# A helical minibinder against a mite fatty acid-binding protein

The starting design is a 63-residue minibinder that lays its second helix across several strands and nearby loops of the brain-like fatty acid-binding protein from Oppia nitens.

Target sequence: MSIIGNFTKIYTFKSSDNVLAFLMMRGVPNDKAVKWSKLKSGIDIIKEGNLFTIRRYRDIDEQSHDISFELDKEFDETRPNGQTVRSIVVAGGNDGNQLIKTQLGDNETKFVYDFNDNKLVITGTYTSNGLQAQWIYTSTKQLDN

Starting design: DEEEIRRMSKSDQRFLYLRYEVVKLAYRTEAADPAASGATVQMYKEKYEGLKARVEILDRILQ

Predicted starting complex, target first:
């Protein structure tokens, strides 16, 4: 599929793996990491011309956390805790079905967004040691067919 | 109600759809908790059905 041209799908949380360890490596205290690893969330991806917005909503928030970017251009993003990091997103995958975000800096992390029909799989990897976490989301509109 | 939702911007409707889907999932999870009392389960089932109805409205509007 064209990656992301006219996103009409909203993805809701299905499962995750190793998120606790992933969060704790970033310095998140164990009690918060346990809580955050269990949150229900959803993702909406919006493309307007060359501008992408990835909108993430967690069930404890009033507002979504959004990042906006053009492919192949560095941008600043702000994590929910207010920390600013430099990032770049490139297209990838054999069928152009991936967005690959790299958060640059000392604890460089790569997030692969892998889109396959009614499923979105996000794999986060720390470049230094290969520690990975994974989140699996499903599209609610595809499930209503 | 549906007229209230239809008066919202398309951007706001899309966010509301995302929010309701996520919260609906959370309510369904709470209603399925084997440790929850019958009253608690019934409360979350009712909350779930209320959000389901709103999602159905948004699904029609956002088609």
């Amino acid at each position: 599929m064209s990656i992301i041209g006219n996103f009409t799908k909203i993805y809701t949380f299905k499962s995750s793996d190793n998120v606790l360890a992933f969060l704790m490596m970033r310095g998140v205290p164990n009690d918060k990491a346990v809580k955050w690893s269990k949150l229900k969330s959803g993702i909406d991806i919006i493309k307007e011309g060359n501008l992408f917005t990835i909108r993430r909503y967690r069930d404890i928030d009033e507002q979504s956390h959004d990042i906006s970017f053009e492919l192949d251009k560095e941008f600043d993003e702000t994590r929910p805790n207010g920390q600013t990091v430099r990032s770049i997103v490139v297209a990838g995958g054999n069928d152009g079905n991936q967005l690959i975000k790299t958060q640059l800096g000392d604890n460089e992390t790569k997030f692969v967004y892998d889109f396959n029909d009614n499923k979105l799989v996000i794999t986060g990897t720390y470049t230094s040691n290969g520690l990975q976490a994974q989140w699996i989301y499903t599209s609610t509109k595809q499930l209503d067919n | 109600d549906e007229e209230e939702i239809r008066r919202m911007s398309k951007s706001d409707q899309r966010f509301l759809y995302l929010r309701y889907e996520v919260v609906k999932l959370a309510y369904r999870t709470e209603a399925a908790d084997p440790a929850a009392s019958g009253a608690t389960v019934q409360m979350y089932k009712e909350k779930y059905e209320g959000l389901k109805a709103r999602v159905e409205i948004l699904d029609r509007i956002l088609q």

In the middle of that helix, the binder's Phe15, Leu18, Arg19 and Val22 surround target Tyr57. Toward one end, binder Arg14 forms a salt bridge with target Asp44, and Tyr17 rests on target Ile10 and Lys141. Toward the other, binder Leu25, Ala26 and Thr29 meet target Lys40. From helix 3, binder Asp59 pairs with target Lys141.

All structures and effects on binding come from a predictive model's assessment of the interface, and none is measured. Each trial mutates the reference, meaning the best design up to that point, which is initially the starting design.

## The face of helix 2

Trial 1 tries p.Arg19Glu/p.Leu25Ile/p.Asp59Ser; binding drops sharply, per the model. The binder can no longer be placed reliably. The mutations reverse a charge beside target Tyr57, reshape the contact with target Phe13 and Lys40, and remove an acidic partner of target Lys141. Any of these could be responsible.

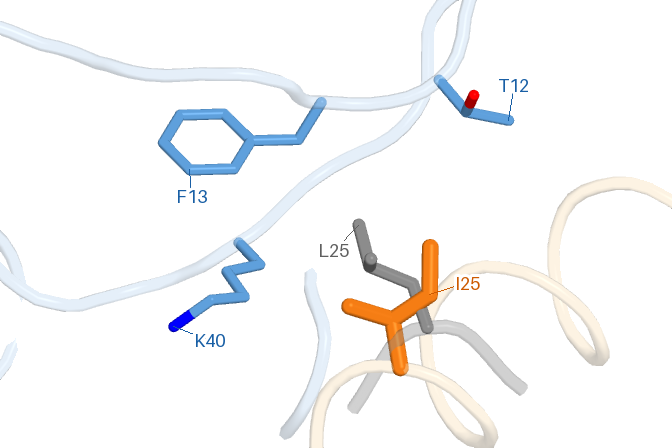
The p.Leu25Ile site beside target Thr12, Phe13 and Lys40, with the old side chain in gray, the new one in orange and target residues in blue. Only one of the repeated predictions is pictured each time, with dashes for its possible hydrogen bonds; the discussion ignores those that don't recur across predictions.

With p.Arg14Lys/p.Phe15His/p.Ala26Arg installed in trial 2, the binder is predicted to be far inferior. Its Lys14 leaves target Asp44 for Leu143 and the Asp144 backbone. Binder His15 only grazes target Arg55 and Ser64, whereas phenylalanine covered Tyr57, Gln63 and Ser64. Binder positions 22 and 26 both lose target Lys40, so the damage may be spread along the helix.

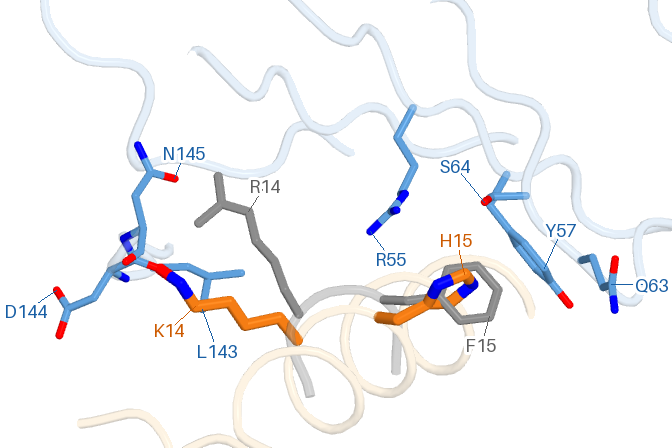
The p.Arg14Lys/p.Phe15His sites with target Arg55, Tyr57, Ser64, Leu143 and Asp144.

In trial 3, p.Phe15Gln/p.Val23Tyr presumably makes the binder inferior to the reference. Its Gln15 meets target Arg55 and hydrogen-bonds to Ser64 but gives up Tyr57. Binder Tyr23 lies against target Tyr57 and Asp59 and bonds to the Asp61 backbone, while Val22 loses target Lys40. The new polar contacts apparently do not make up for the lost packing.

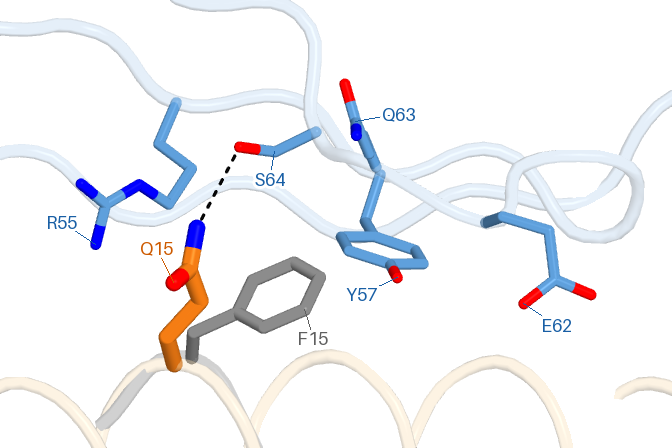
The p.Phe15Gln site with target Arg55, Tyr57, Gln63 and Ser64.

In trial 4, p.Arg14Asn/p.Leu18Ile/p.Glu21Ser greatly lowers predicted binding, and no dependable complex emerges. Asparagine cannot replace the binder's salt bridge to target Asp44. Isoleucine branches closer to the backbone than leucine and may fit poorly among target Ile10, Gly42, Arg55 and Tyr57. Binder Glu21 had only brushed the target.

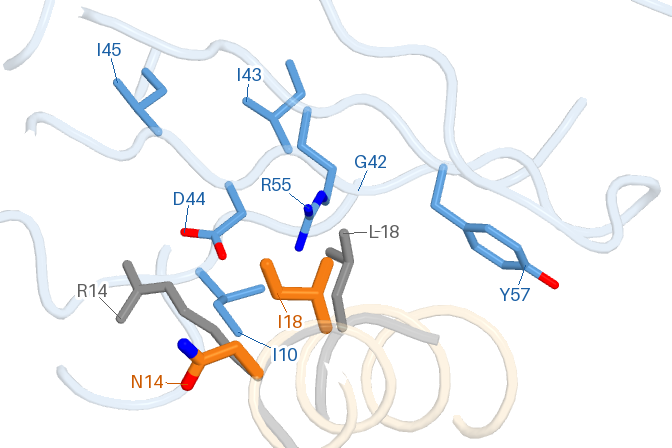
The p.Arg14Asn/p.Leu18Ile variant laid onto the earlier pose, with target Ile10, Gly42, Asp44, Arg55 and Tyr57.

Incorporating p.Phe15Ile/p.Leu18Phe/p.Leu25His in trial 5 is expected to reduce affinity severely. The binder's position becomes uncertain. Three nonpolar contacts change together, including two around target Tyr57, which suggests that hydrophobicity alone may not be enough there without the matching shape.

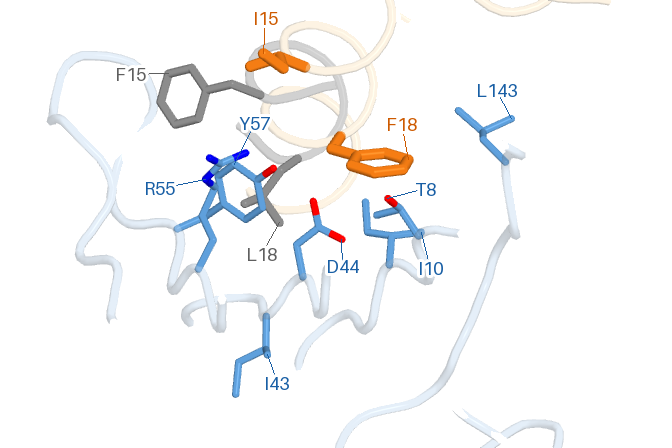
The p.Phe15Ile/p.Leu18Phe sites with target Ile10, Asp44, Arg55 and Tyr57.

## Around target Asp44 and the C-terminal tail

The likely effect of p.Arg14His/p.Tyr17Asp in trial 6 is that binding gets stronger. Binder His14 trades the salt bridge to target Asp44 for contact with Leu143 and a hydrogen bond to the Asp144 backbone. Binder Asp17 leaves target Ile10, touches Leu143 and forms a salt bridge with Lys141, a charge the tyrosine could not complement. Binder Ser11 and Phe15 also engage target Arg55. Neither mutation is tested alone, and both enter the reference.

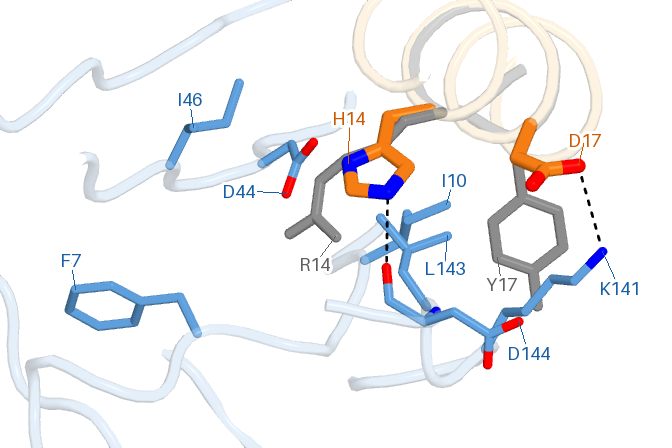
The p.Arg14His/p.Tyr17Asp sites with target Ile10, Asp44, Lys141, Leu143 and Asp144.

Trial 7 tries p.His14Trp/p.Leu25Gln; modelled binding falls steeply. Binder Trp14 keeps the bond to the target's Asp144 backbone but moves from Leu143 to Ile46, and Gln25 only skims target Thr12 and Phe13. Binder Glu21 gains a bond to target Thr140, but Ala26 and Lys47 lose their hold on the region from target Tyr57 to Asp61. The bulky indole may shift the whole helix.

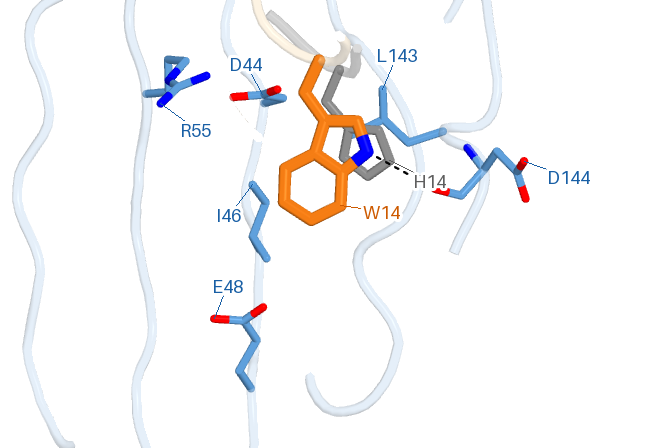
The p.His14Trp site with target Asp44, Ile46, Leu143 and Asp144.

With p.His14Arg/p.Leu25Asp in trial 8, the binder is predicted to be roughly equivalent, and the reference stays. Its Arg14 restores the salt bridge to target Asp44 while keeping Leu143 and the Asp144 backbone. Binder Asp25 swaps contact with target Phe13 and Lys40 for a hydrogen bond to Thr12. A gain may be offsetting a loss, but leucine at 25 is evidently not indispensable.

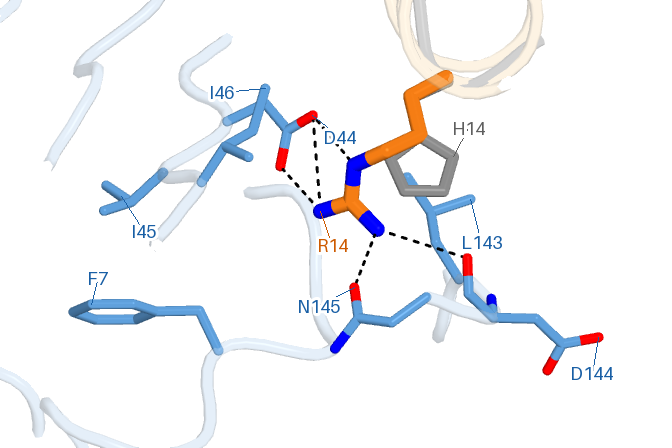
The p.His14Arg site with target Asp44, Leu143, Asp144 and Asn145.

## Helix 3 and the flanks of helix 2

In trial 9, p.Glu21Tyr/p.Tyr44Leu presumably leaves the binder far inferior to the reference. The model finds no convincing placement. In the reference, binder Glu21 touches target Ile10, and binder Tyr44 rests against target Asp59 and hydrogen-bonds to it. Leucine cannot make that bond, and a ring at 21 may crowd the interface.

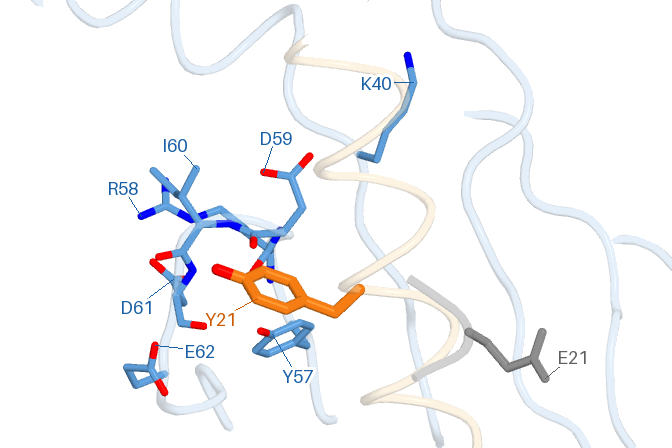
The p.Glu21Tyr variant laid onto the earlier pose, with target Lys40, Tyr57, Asp59 and Glu62.

In trial 10, p.Phe15Leu/p.Tyr44Glu lowers computed binding drastically, leaving the complex ill defined. The binder loses the ring that spans target Arg55, Tyr57, Gln63 and Ser64. Its Glu44 would also bring a negative charge toward target Asp59, where repulsion is plausible.

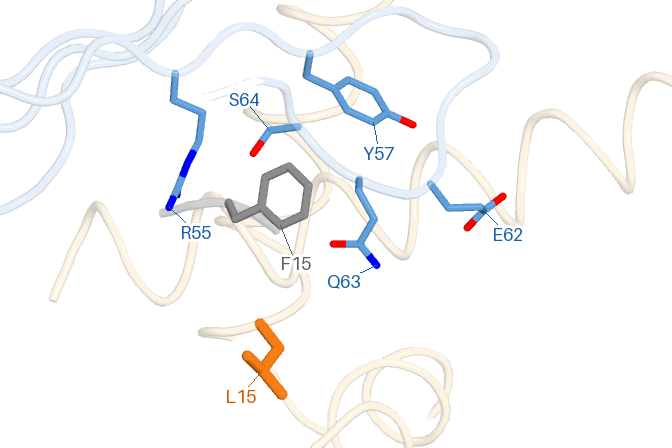
The p.Phe15Leu variant laid onto the earlier pose, with target Arg55, Tyr57, Gln63 and Ser64.

Incorporating p.His14Tyr/p.Tyr44Arg in trial 11 is expected to cut affinity heavily. No trustworthy arrangement is found, even though arginine could in principle pair with target Asp59. Binder position 44 may need its aromatic ring, or the larger ring at 14 may sit badly beside target Leu143.

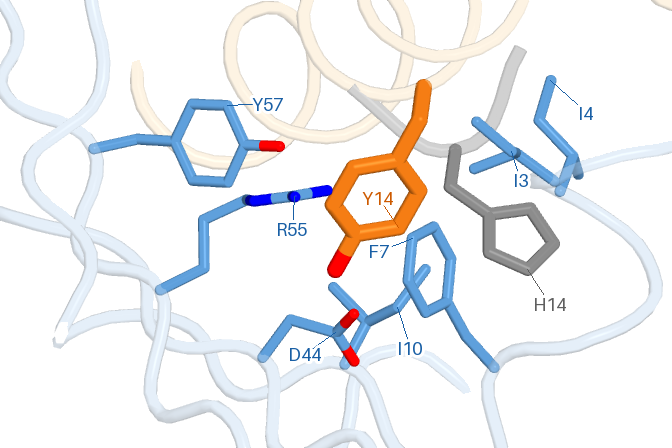
The p.His14Tyr site with target Phe7, Ile10, Asp44 and Arg55.

The likely effect of p.Lys10Arg/p.Val55Phe in trial 12 is that binding gets much weaker. The docking becomes unreliable. Binder Lys10 had bonded to the backbone of target Asn145, and Val55 had no lasting contact with the target. These contacts do not explain so large a loss.

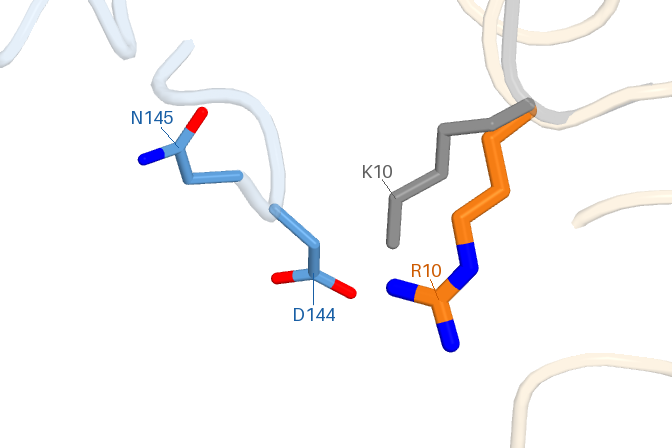
The p.Lys10Arg variant laid onto the earlier pose, with target Asp144 and Asn145.

## From the target's tail to its Tyr57 strand

Trial 13 tries p.His14Arg/p.Val23Ile; binding rises, per the model. Binder Arg14 pairs with target Asp44, stays against Leu143 and hydrogen-bonds to Asn145. Binder Ile23 settles onto target Tyr57 and Asp59, which the shorter valine hardly reached. These gains seem to outweigh the loss of binder Glu21's contact with target Ile10 and of Lys47's bonds to target Tyr57 and Asp59. Both mutations are carried forward.

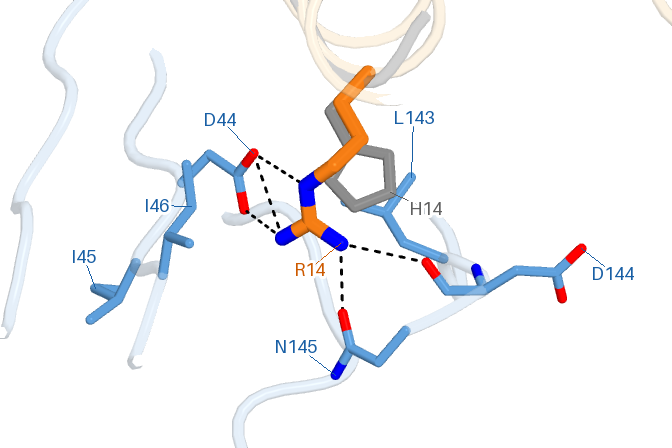
The p.His14Arg site with target Asp44, Leu143, Asp144 and Asn145.

With p.Ile23Arg/p.Val55Tyr in trial 14, the binder is predicted to be far inferior and lacks a settled position. A long, charged side chain replaces the compact contact with target Tyr57 and Asp59. Binder position 55, which only grazed target Lys141, again receives an aromatic ring, and that might disturb the binder's own helical packing.

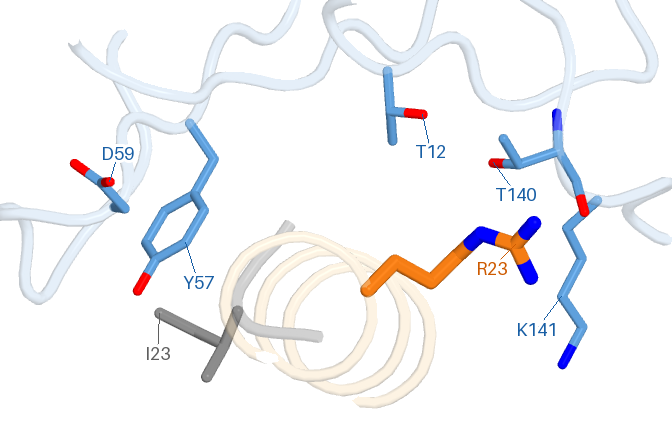
The p.Ile23Arg variant laid onto the earlier pose, with target Tyr57, Asp59 and Lys141.

In trial 15, p.Arg14Val/p.Tyr44Arg presumably makes the binder much worse than the reference. No clear binding mode remains. Valine offers neither the charge for target Asp44 nor a side-chain hydrogen bond for Asn145, and the binder also gives up its tyrosine beside target Asp59.

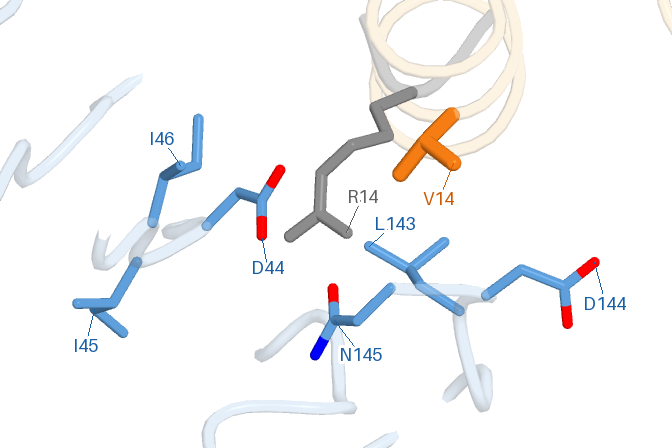
The p.Arg14Val variant laid onto the earlier pose, with target Asp44, Leu143 and Asn145.

## Target Lys141 and the central patch

In trial 16, p.Asp17Asn/p.Glu21Asp/p.Glu30Tyr raises predicted binding. Binder Asn17 now holds target Lys141 by a hydrogen bond and stays against Leu143. The salt bridge to Lys141 passes to binder Asp21, which also rests on target Thr12, where the glutamate made only glancing contact. Binder Tyr30 just brushes target Asp59.

Elsewhere, binder Arg14 bonds to the target's Leu143 backbone, Val22 meets target Lys40 and Lys47 pairs with target Glu62, although Tyr44 loses a hydrogen bond to target Asp59. Giving Lys141 one neutral and one acidic partner may account for the gain, but the effects cannot be separated. All three mutations join the reference.

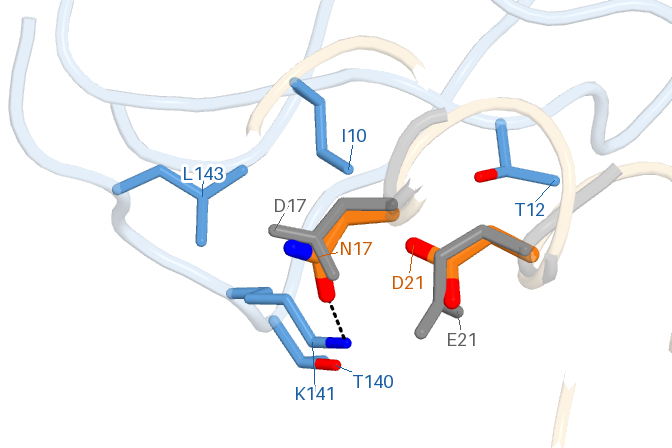
The p.Asp17Asn/p.Glu21Asp sites with target Thr12, Thr140, Lys141 and Leu143.

Incorporating p.Val22Ala/p.Ala26Thr in trial 17 is expected to reduce affinity greatly. Binder Ala22 keeps target Ser41 and Tyr57 but loses Lys40 and Asp59. Binder Thr26 hydrogen-bonds to target Asp59, yet both it and Thr29 lose Lys40. The binder's Asp21 exchanges its salt bridge to target Lys141 for a bond to Thr140, its Tyr44 leaves target Asp59, and its Lys10 picks up target Asp144. Moving bulk from 22 to 26 probably reseats the helix.

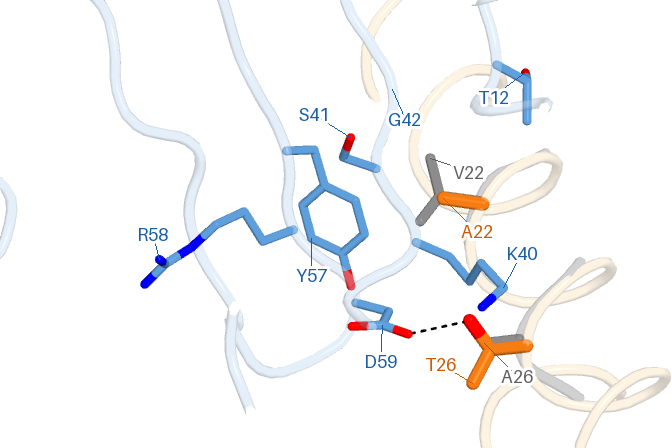
The p.Val22Ala/p.Ala26Thr sites with target Lys40, Ser41, Tyr57 and Asp59.

The likely effect of p.Arg14Ile/p.Leu18Gln/p.Arg19Gln in trial 18 is that binding gets far weaker. The model cannot locate the binder with confidence. Isoleucine cannot sustain arginine's polar network with target Asp44 and the tail, and binder Gln18 puts an amide where leucine fitted among target Ile10, Gly42, Ile43, Arg55 and Tyr57. The binder's Arg19, another neighbor of Tyr57, is replaced as well.

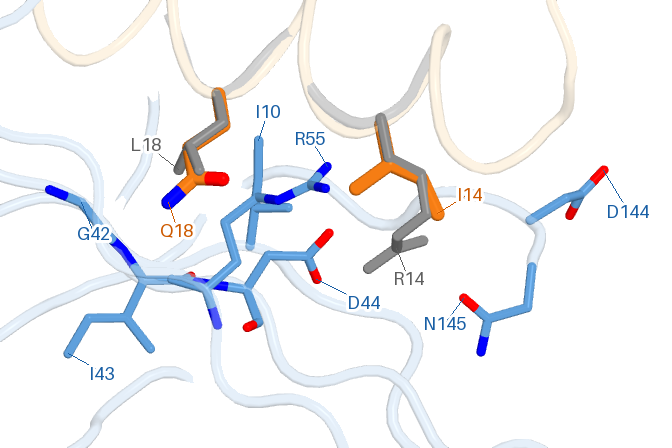
The p.Arg14Ile/p.Leu18Gln variant laid onto the earlier pose, with target Ile10, Gly42, Asp44, Arg55 and Asn145.

Trial 19 tries p.Arg14Lys/p.Phe15Glu/p.Arg19Thr; computed binding drops sharply. The complex is again unresolved. Binder Lys14 keeps the positive charge but has fewer hydrogen-bond donors than arginine, and the changes at 15 and 19 remove two large side chains from around target Tyr57.

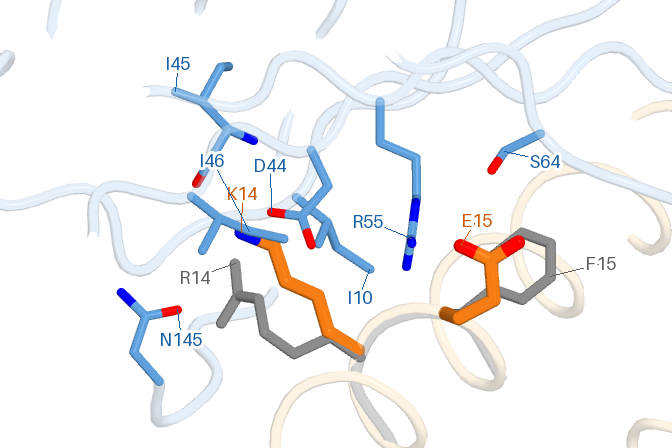
The p.Arg14Lys/p.Phe15Glu variant laid onto the earlier pose, with target Asp44, Arg55, Ser64 and Asn145.

## The interface as a whole

The best design is the one from trial 16, with a confidently modelled interface and predicted binding far better than at the start. Its net changes are p.Tyr17Asn/p.Glu21Asp/p.Val23Ile/p.Glu30Tyr, since position 14 has returned to arginine.

Final design: DEEEIRRMSKSDQRFLNLRYDVIKLAYRTYAADPAASGATVQMYKEKYEGLKARVEILDRILQ

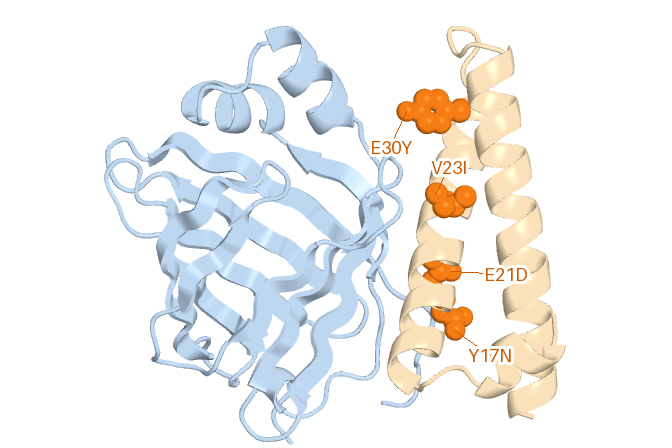
The final complex, with the target in pale blue, the binder in pale orange and side chains that differ from the start as orange spheres.

The predictions favor a helix with a closely fitted nonpolar center. Binder Phe15, Leu18, Val22 and Ile23 gather around target Tyr57 with Arg19 alongside, while Leu25, a small Ala26 and Thr29 extend the contact to target Lys40. Position 25 can also take aspartate, at least when paired with the return to Arg14.

Around that center, they favor polar side chains that match the target's charges. Binder Arg14 links target Asp44 to the C-terminal tail, although histidine is also workable there. Binder Asn17 and Asp21 share target Lys141, and Lys10 reaches target Asn145. From helix 3, Tyr44 lies against target Asp59 and Lys47 pairs with target Glu62.

The models argue against replacing binder Phe15, Leu18, Arg19 or Tyr44, shifting bulk from 22 to 26, putting large aromatic or nonpolar residues at 14, and adding a ring at 55. Because every trial combines mutations, these cautions are inferred from recurring patterns and contacts, and no single substitution is shown to be the cause.